Mutational analysis of a nanobody against a bacterial VOC domain-containing protein

The surface covered by the binder, on a bacterial VOC domain-containing protein, comprised one face of a helix, the loop after it and the adjoining strands. The binder was a 120-residue nanobody. All structures and effects on binding reported here were predicted by computer, and none was measured in the laboratory.

Target sequence: MKAGHIELPVSDPVRSMKFYTEVLGFKLDVNQDNRFIWLTSNGYTLLLRPGKPATGDFSASPNLCLYVADVAGAVHRLAAHGVQLIEHSSCIHFRDPDGHWFQVANPGDDHSSDAASGA

Starting nanobody sequence: QVQLQESGGGLVQAGGSLRLSCAASGSTLSTYSNGWYRQAPGKEREFVAGILRSGITIYADSVKGRFTISRDNDTVYLQMNSLKPEDTAVYYCAANENIFSRSTDGVDYWGQGTQVTVSS

Numbering is sequential along each chain and follows no antibody scheme. At the start, the binder's CDR2 lay against the target helix (A72, V75, H76, A79) and strand residues E87 and I92. Its CDR3 met target Q84, L85, A79 and A80. Each round mutated the binder's parent sequence, the best design up to that point, and was compared with it.

Round 1 combined S54K, I56F, I99R and R102L. In CDR2, S54 had hydrogen-bonded to target E87 and I56 had contacted A72, V75 and I92. In CDR3, I99 had rested on target Q84, and R102 on A79 and A80. The variant looked like a worse binder than the parent in the prediction. K54 bonded to the target S90 backbone and F56 additionally reached V71, but the serine side-chain bond to E87 was gone. That loss may have contributed, although no mutation was isolated.

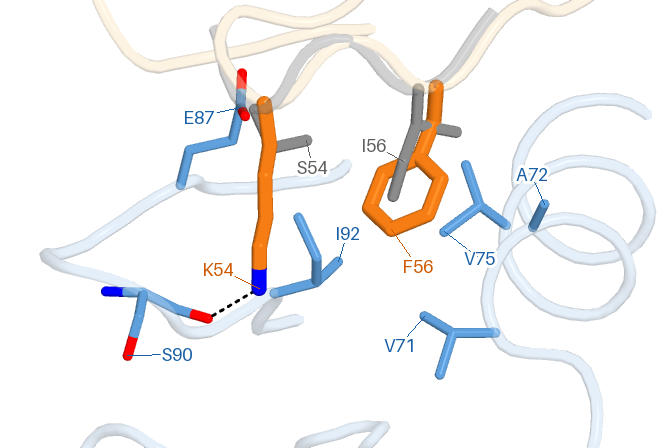
I56F and S54K near target V71, A72, V75, E87, S90 and I92, with old side chains gray, new ones orange and target residues blue. Dashes in these pictures mark polar contacts in a single prediction; the text follows the consensus of the predictions, so the two can differ.

Round 2 tested R102K alone, replacing the arginine that lay across target A79 and A80. Carrying R102K, the binder was predicted to be far weaker than the parent. No reliable binding pose emerged. Lysine preserves the charge, so charge alone was evidently insufficient, but the contacts did not explain why the leucine-containing variant of round 1 had kept its pose.

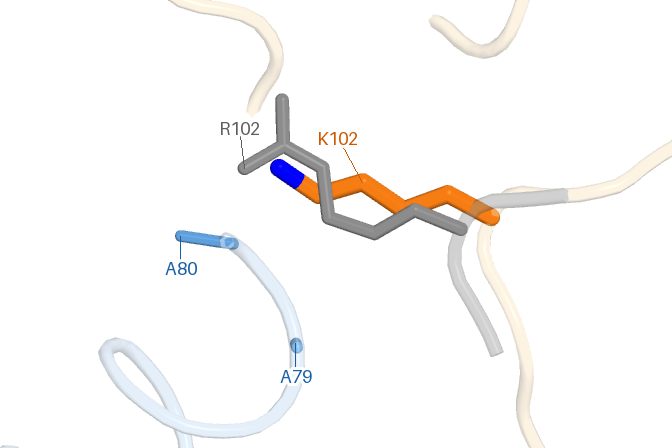
R102K beside target A79 and A80.

Round 3 introduced G106D at a CDR3 glycine with no consistent target contact. In the modelled complex, the mutation was affinity-enhancing. D106 lay against target Q84 and hydrogen-bonded to it, as suits a carboxylate facing a glutamine amide. This apparently outweighed the loss of binder R53's salt bridge to E87 and binder F100's packing against L85. The variant became the parent sequence.

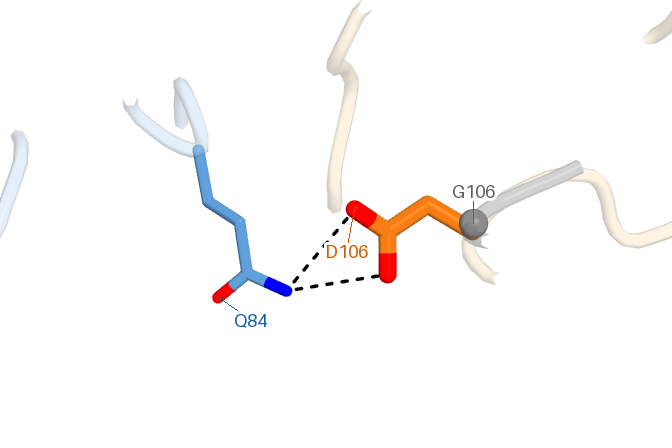
G106D beside target Q84.

Round 4 tested S33A in CDR1, where the serine only grazed target E87. The predicted interaction was essentially undisturbed by S33A. Alanine remained just as peripheral, suggesting that the hydroxyl contributed little. The salt bridge from binder R53 reappeared without evident benefit, and the parent was retained.

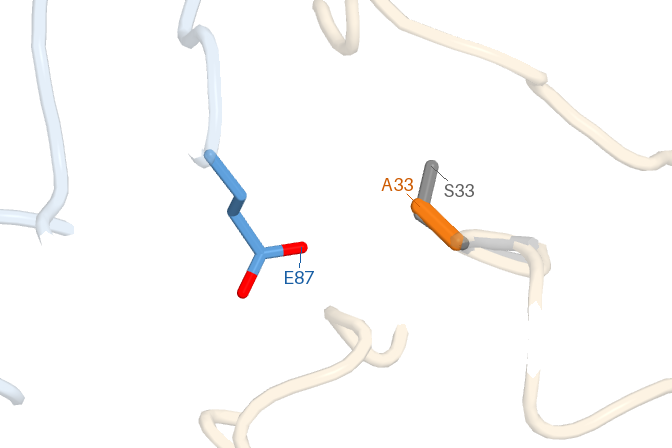
S33A near target E87.

Round 5 combined I56T, E97D, F100L and S101N. I56 had contacted target A72 and V75, F100 had bonded backbone to backbone with L85, S101 had rested on Q84, and E97 had no regular partner. The variant's computed grip on the target was far looser than before. It could not be placed with confidence, and simultaneous changes to the helix and loop contacts left the cause unresolved.

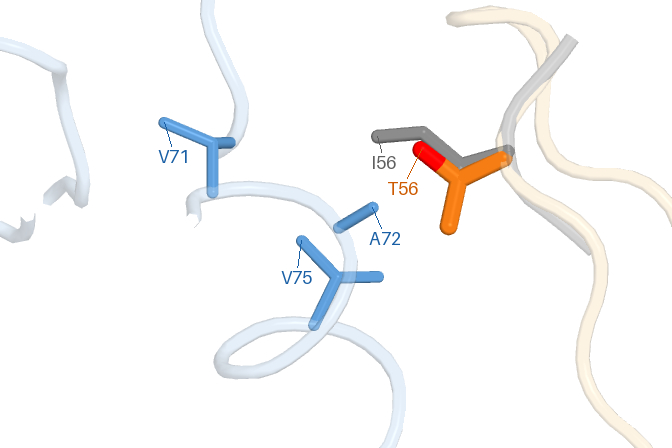
I56T overlaid on the parent pose, with target V71, A72 and V75.

Round 6 tested S101A, removing the hydroxyl from the serine next to target Q84. In the prediction, the variant looked like a far worse binder than the parent. No dependable pose was found. The serine had shown no hydrogen bond to the target, so its hydroxyl may instead have supported the shape of CDR3.

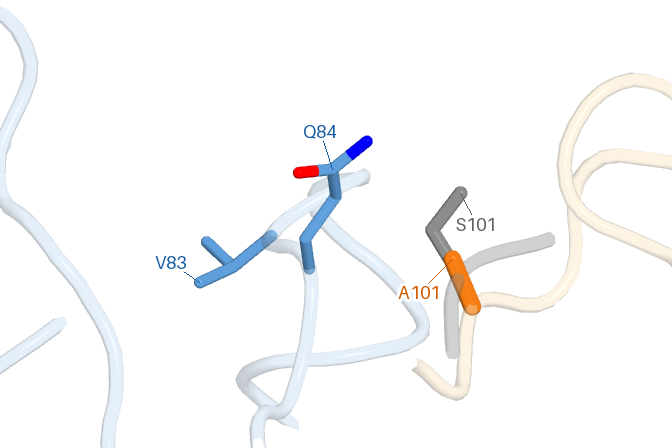
S101A beside target V83 and Q84.

Round 7 combined T31N, N96Y, N98K and R102P. T31 and N96 had no lasting target contact, N98 brushed target L85, I86 and E87, and R102 covered A79 and A80. With these mutations, the binder was expected to be weaker than the parent. N31, Y96 and K98 added no contacts, while P102 reached A79 but not A80. Elsewhere, binder S33 bonded to E87 and F100 regained its packing against L85. Proline's short reach and constrained backbone were a plausible but unisolated cause.

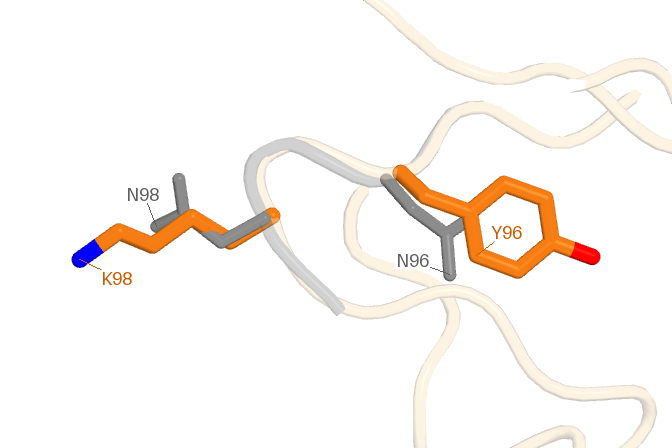
N98K and N96Y, with no target residue near enough to be drawn.

Round 8 tested I56K at the isoleucine seated on target A72 and V75. For the binder in complex with the target, the change was predicted to be strongly affinity-reducing. The variant had no credible pose, probably because a charged side chain is costly to bury against these nonpolar helix residues.

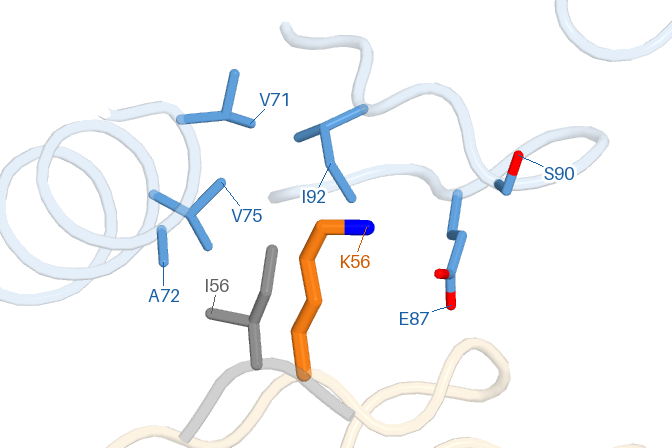
I56K among target V71, A72, V75, E87, S90 and I92.

Round 9 combined L52R, R53Y, S54N and I99M. L52, R53 and S54 had surrounded target E87, the latter pair hydrogen-bonding to it, while I99 had contacted Q84. Owing to these mutations, the modelled interaction was severely undermined. No pose was well supported. Replacing the whole segment around E87 may have dismantled its hydrogen bonding, though individual effects could not be separated.

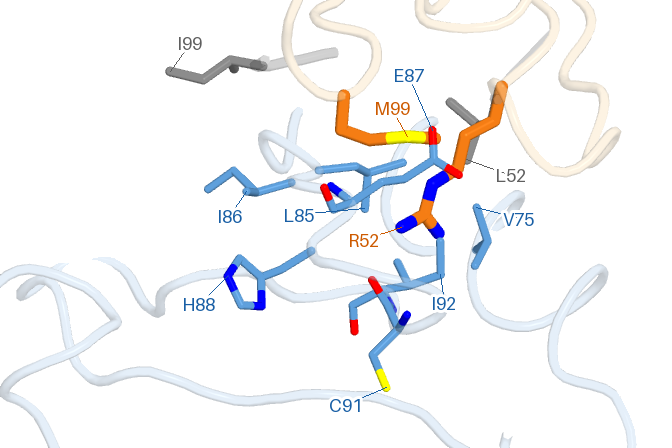
I99M and L52R overlaid on the parent pose, with target V75, L85, I86, E87, H88, C91 and I92.

Round 10 combined Y59L, N98Y, S101T and D106Y. Y59 had only skimmed target H76, and N98 the stretch from L85 to E87, whereas S101 and D106 both met Q84. The variant's predicted grip was much looser than the parent's. Its placement was uncertain. It lacked both the serine and the aspartate that single mutations had favored beside Q84, which offered a likely explanation.

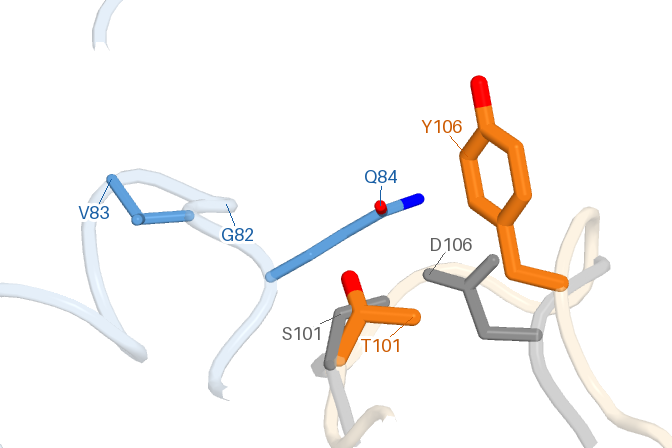
S101T and D106Y beside target G82, V83 and Q84.

Round 11 combined L52F, I56V, S101H and the reversion D106G. L52 had contacted target E87, I56 had contacted A72 and V75, and S101 and D106 had adjoined Q84. As modelled, the variant looked like a much worse binder than the parent. No convincing pose was obtained. The starting design had bound in the model with G106, so the reversion alone seemed an insufficient cause, and replacing S101 was again suspect.

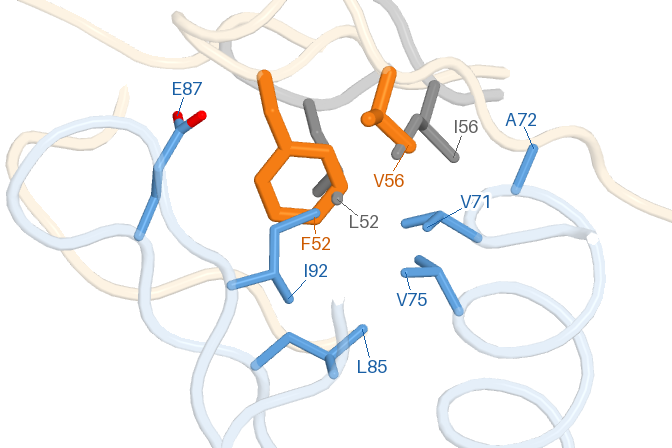
L52F and I56V near target V71, A72, V75, L85, E87 and I92.

Round 12 combined R53Q, I56A, Y59H and D106Y. R53 had bonded to target E87 and D106 to Q84, while I56 covered A72 and V75 and Y59 lightly touched H76. Carrying this set, the binder was predicted to be far weaker than the parent. The complex was not reliably defined, perhaps because the strand, helix and loop contacts were all altered together.

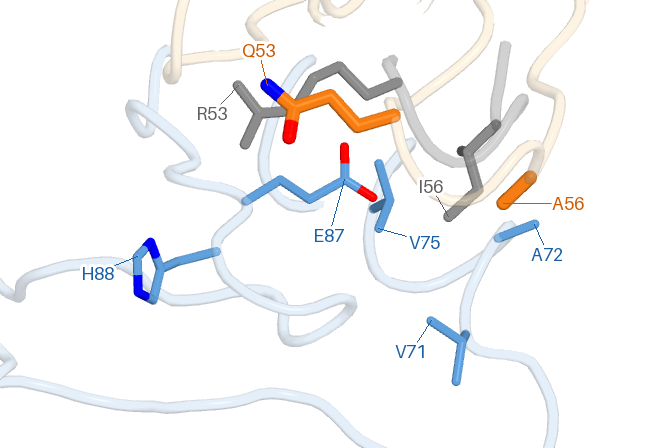
R53Q and I56A near target V71, A72, V75, E87 and H88.

Round 13 tested R53H. The arginine had lain along target E87 and hydrogen-bonded to it through both backbone and side chain. In the computed complex, the mutation was affinity-reducing. H53 kept only the bond made by its own backbone. Histidine is shorter and mostly uncharged, and presumably complemented the glutamate less well.

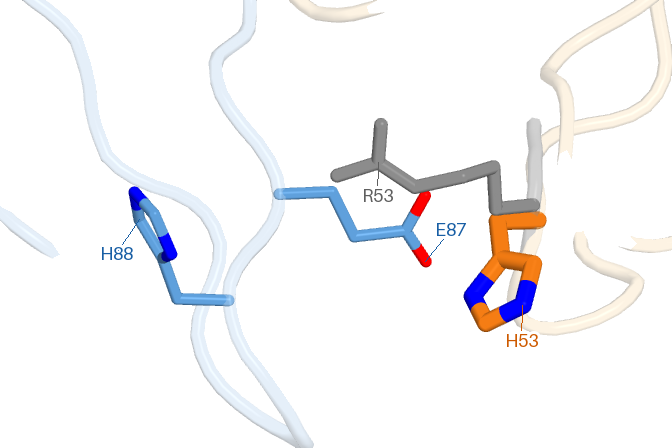
R53H beside target E87 and H88.

Round 14 combined L52R, I58T, F100Y and R102K. L52 had contacted target E87, I58 had spanned V75, H76 and A79, F100 had bonded to the L85 backbone, and R102 had covered A79 and A80. With these changes, the predicted interaction was greatly undermined. No trustworthy pose resulted. R102K had done the same alone, so the other mutations could not be judged.

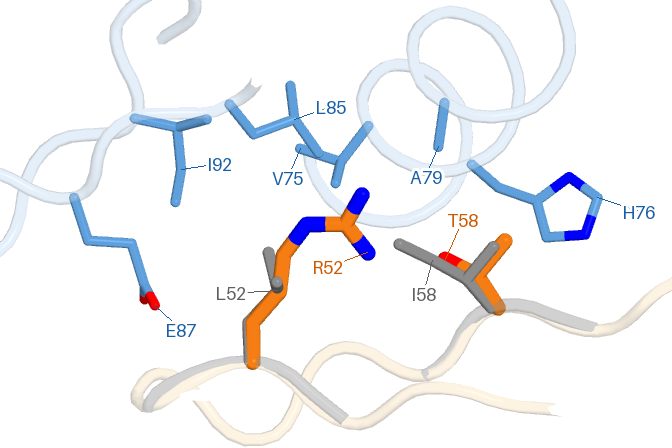
L52R and I58T overlaid on the parent pose, with target V75, H76, A79, L85, E87 and I92.

Round 15 tested I56T by itself, at the contact with target A72 and V75. The variant's modelled grip was far looser than before. T56 still touched both residues, and binder R53's salt bridge and F100's packing against L85 even returned. The contacts therefore did not explain the decline, but a smaller side chain placing a hydroxyl against a nonpolar surface could.

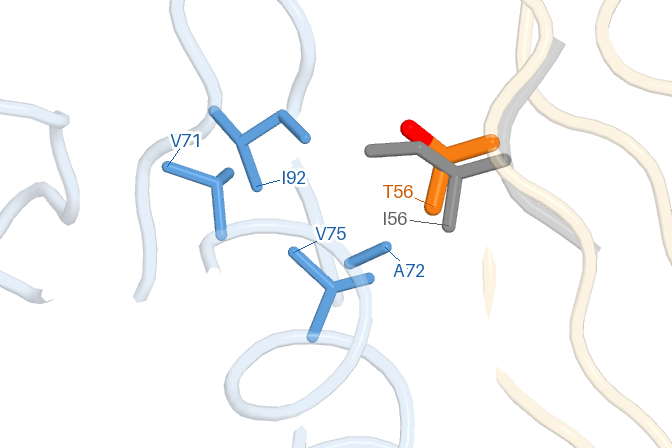
I56T near target V71, A72, V75 and I92.

Round 16 combined S33I, S54L, Y59V and N98L. S54 had hydrogen-bonded to target E87, while S33, Y59 and N98 had marginal contacts with E87, H76 and L85 to E87, respectively. The variant looked like a worse binder than the parent in the model. I33 met E87, L54 reached target S90 and I92, and L98 contacted H88 and bonded to the E87 backbone. However, the serine side-chain bond disappeared, V59 lost touch with the target, and binder L52, I58 and R102 withdrew from E87, H76 and A79, respectively. The added nonpolar contacts apparently did not compensate.

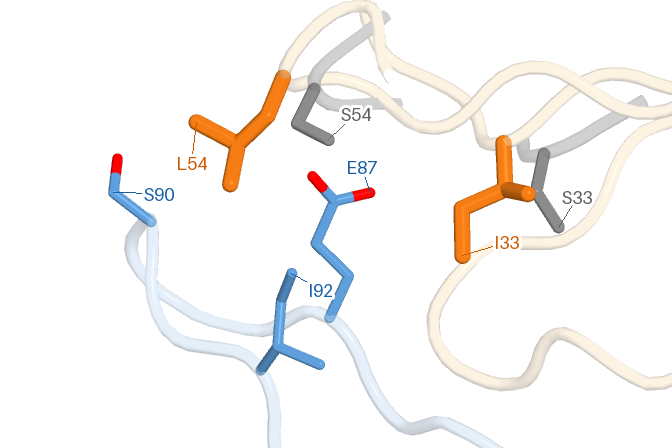
S54L and S33I near target E87, S90 and I92.

Round 17 tested I56V, shortening the side chain on target A72 and V75 by one carbon. Carrying I56V, the binder was expected to be weaker than the parent. V56 retained both partners but probably filled the space less completely. The decline was milder than with the similarly sized threonine, suggesting that both volume and nonpolar character mattered.

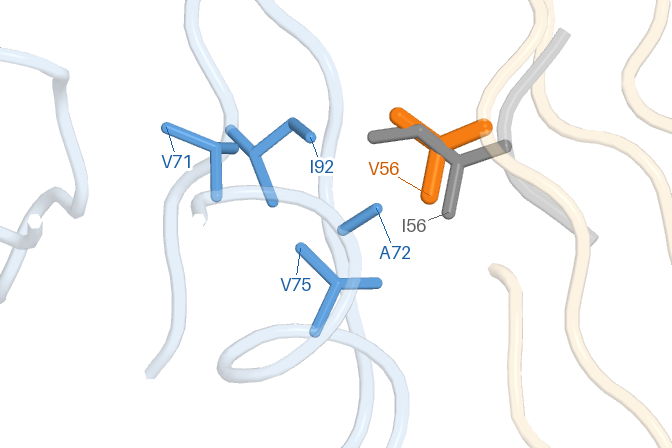
I56V near target V71, A72, V75 and I92.

Round 18 combined S33A, I58N, Y59Q and N98K. I58 had spanned target V75, H76 and A79, while S33, Y59 and N98 had only fringe contacts with E87, H76 and L85 to E87, respectively. For the modelled complex, the combination was affinity-enhancing. N58 contacted only H76, and the Q59 backbone hydrogen-bonded to that histidine. A33 had no stable contact and K98 stayed peripheral. Elsewhere in the binder, R102 bonded to H76, L52 reached V75, and R53 recovered its salt bridge. A more polar setting for H76 may have helped, but only S33A had been tested alone, with a neutral result. The variant became the parent sequence.

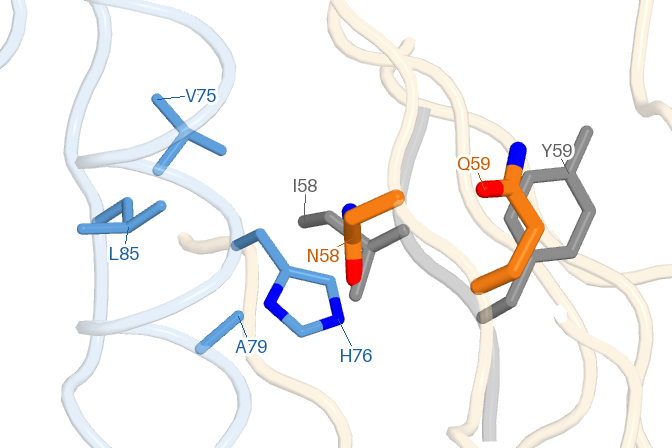
I58N and Y59Q near target V75, H76, A79 and L85.

Round 19 tested R53K, replacing the arginine that formed hydrogen bonds and a salt bridge with target E87. The variant left the predicted interaction about as it was. K53 kept its backbone bond and still lay along E87, but lost the salt bridge and the side-chain hydrogen bond. Given the histidine result, a long, positively charged side chain seemed more important than those particular bonds. The parent was retained.

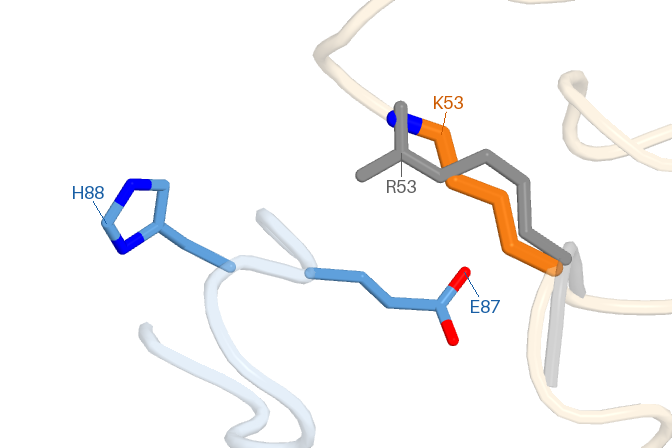
R53K beside target E87 and H88.

The best design overall came from round 18 and carried S33A, I58N, Y59Q, N98K and G106D. It was predicted to bind far better than the starting nanobody, with moderate confidence in the modelled interface.

Final nanobody sequence: QVQLQESGGGLVQAGGSLRLSCAASGSTLSTYANGWYRQAPGKEREFVAGILRSGITNQADSVKGRFTISRDNDTVYLQMNSLKPEDTAVYYCAANEKIFSRSTDDVDYWGQGTQVTVSS

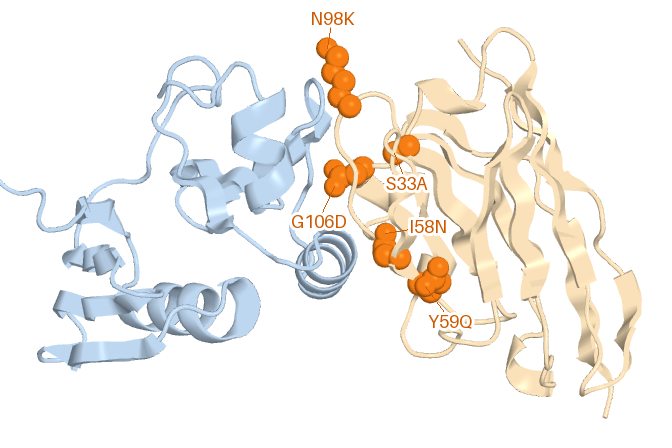
The final complex, with the target pale blue, the binder pale orange and side chains that differ from the start as orange spheres.

The predictions favored a binder that matched nonpolar packing on the target helix with polar contacts around H76, Q84 and E87. Target A72 and V75 were best served by isoleucine at binder position 56, with smaller, polar or charged replacements to be avoided. At target E87, arginine or lysine at binder position 53 was preferred to histidine, alongside L52 and the hydrogen-bonding S54, although those two were changed only in combinations. Target Q84 favored aspartate at binder position 106, with I99 and S101 alongside and the F100 backbone bonded to neighboring L85. Every variant that replaced S101 lost a reliable pose. At target H76, A79 and A80, the predictions supported keeping binder R102, for which lysine was no substitute, and favored the polar N58 and Q59 as part of a set. Extra contacts obtained while sacrificing these features brought no predicted benefit.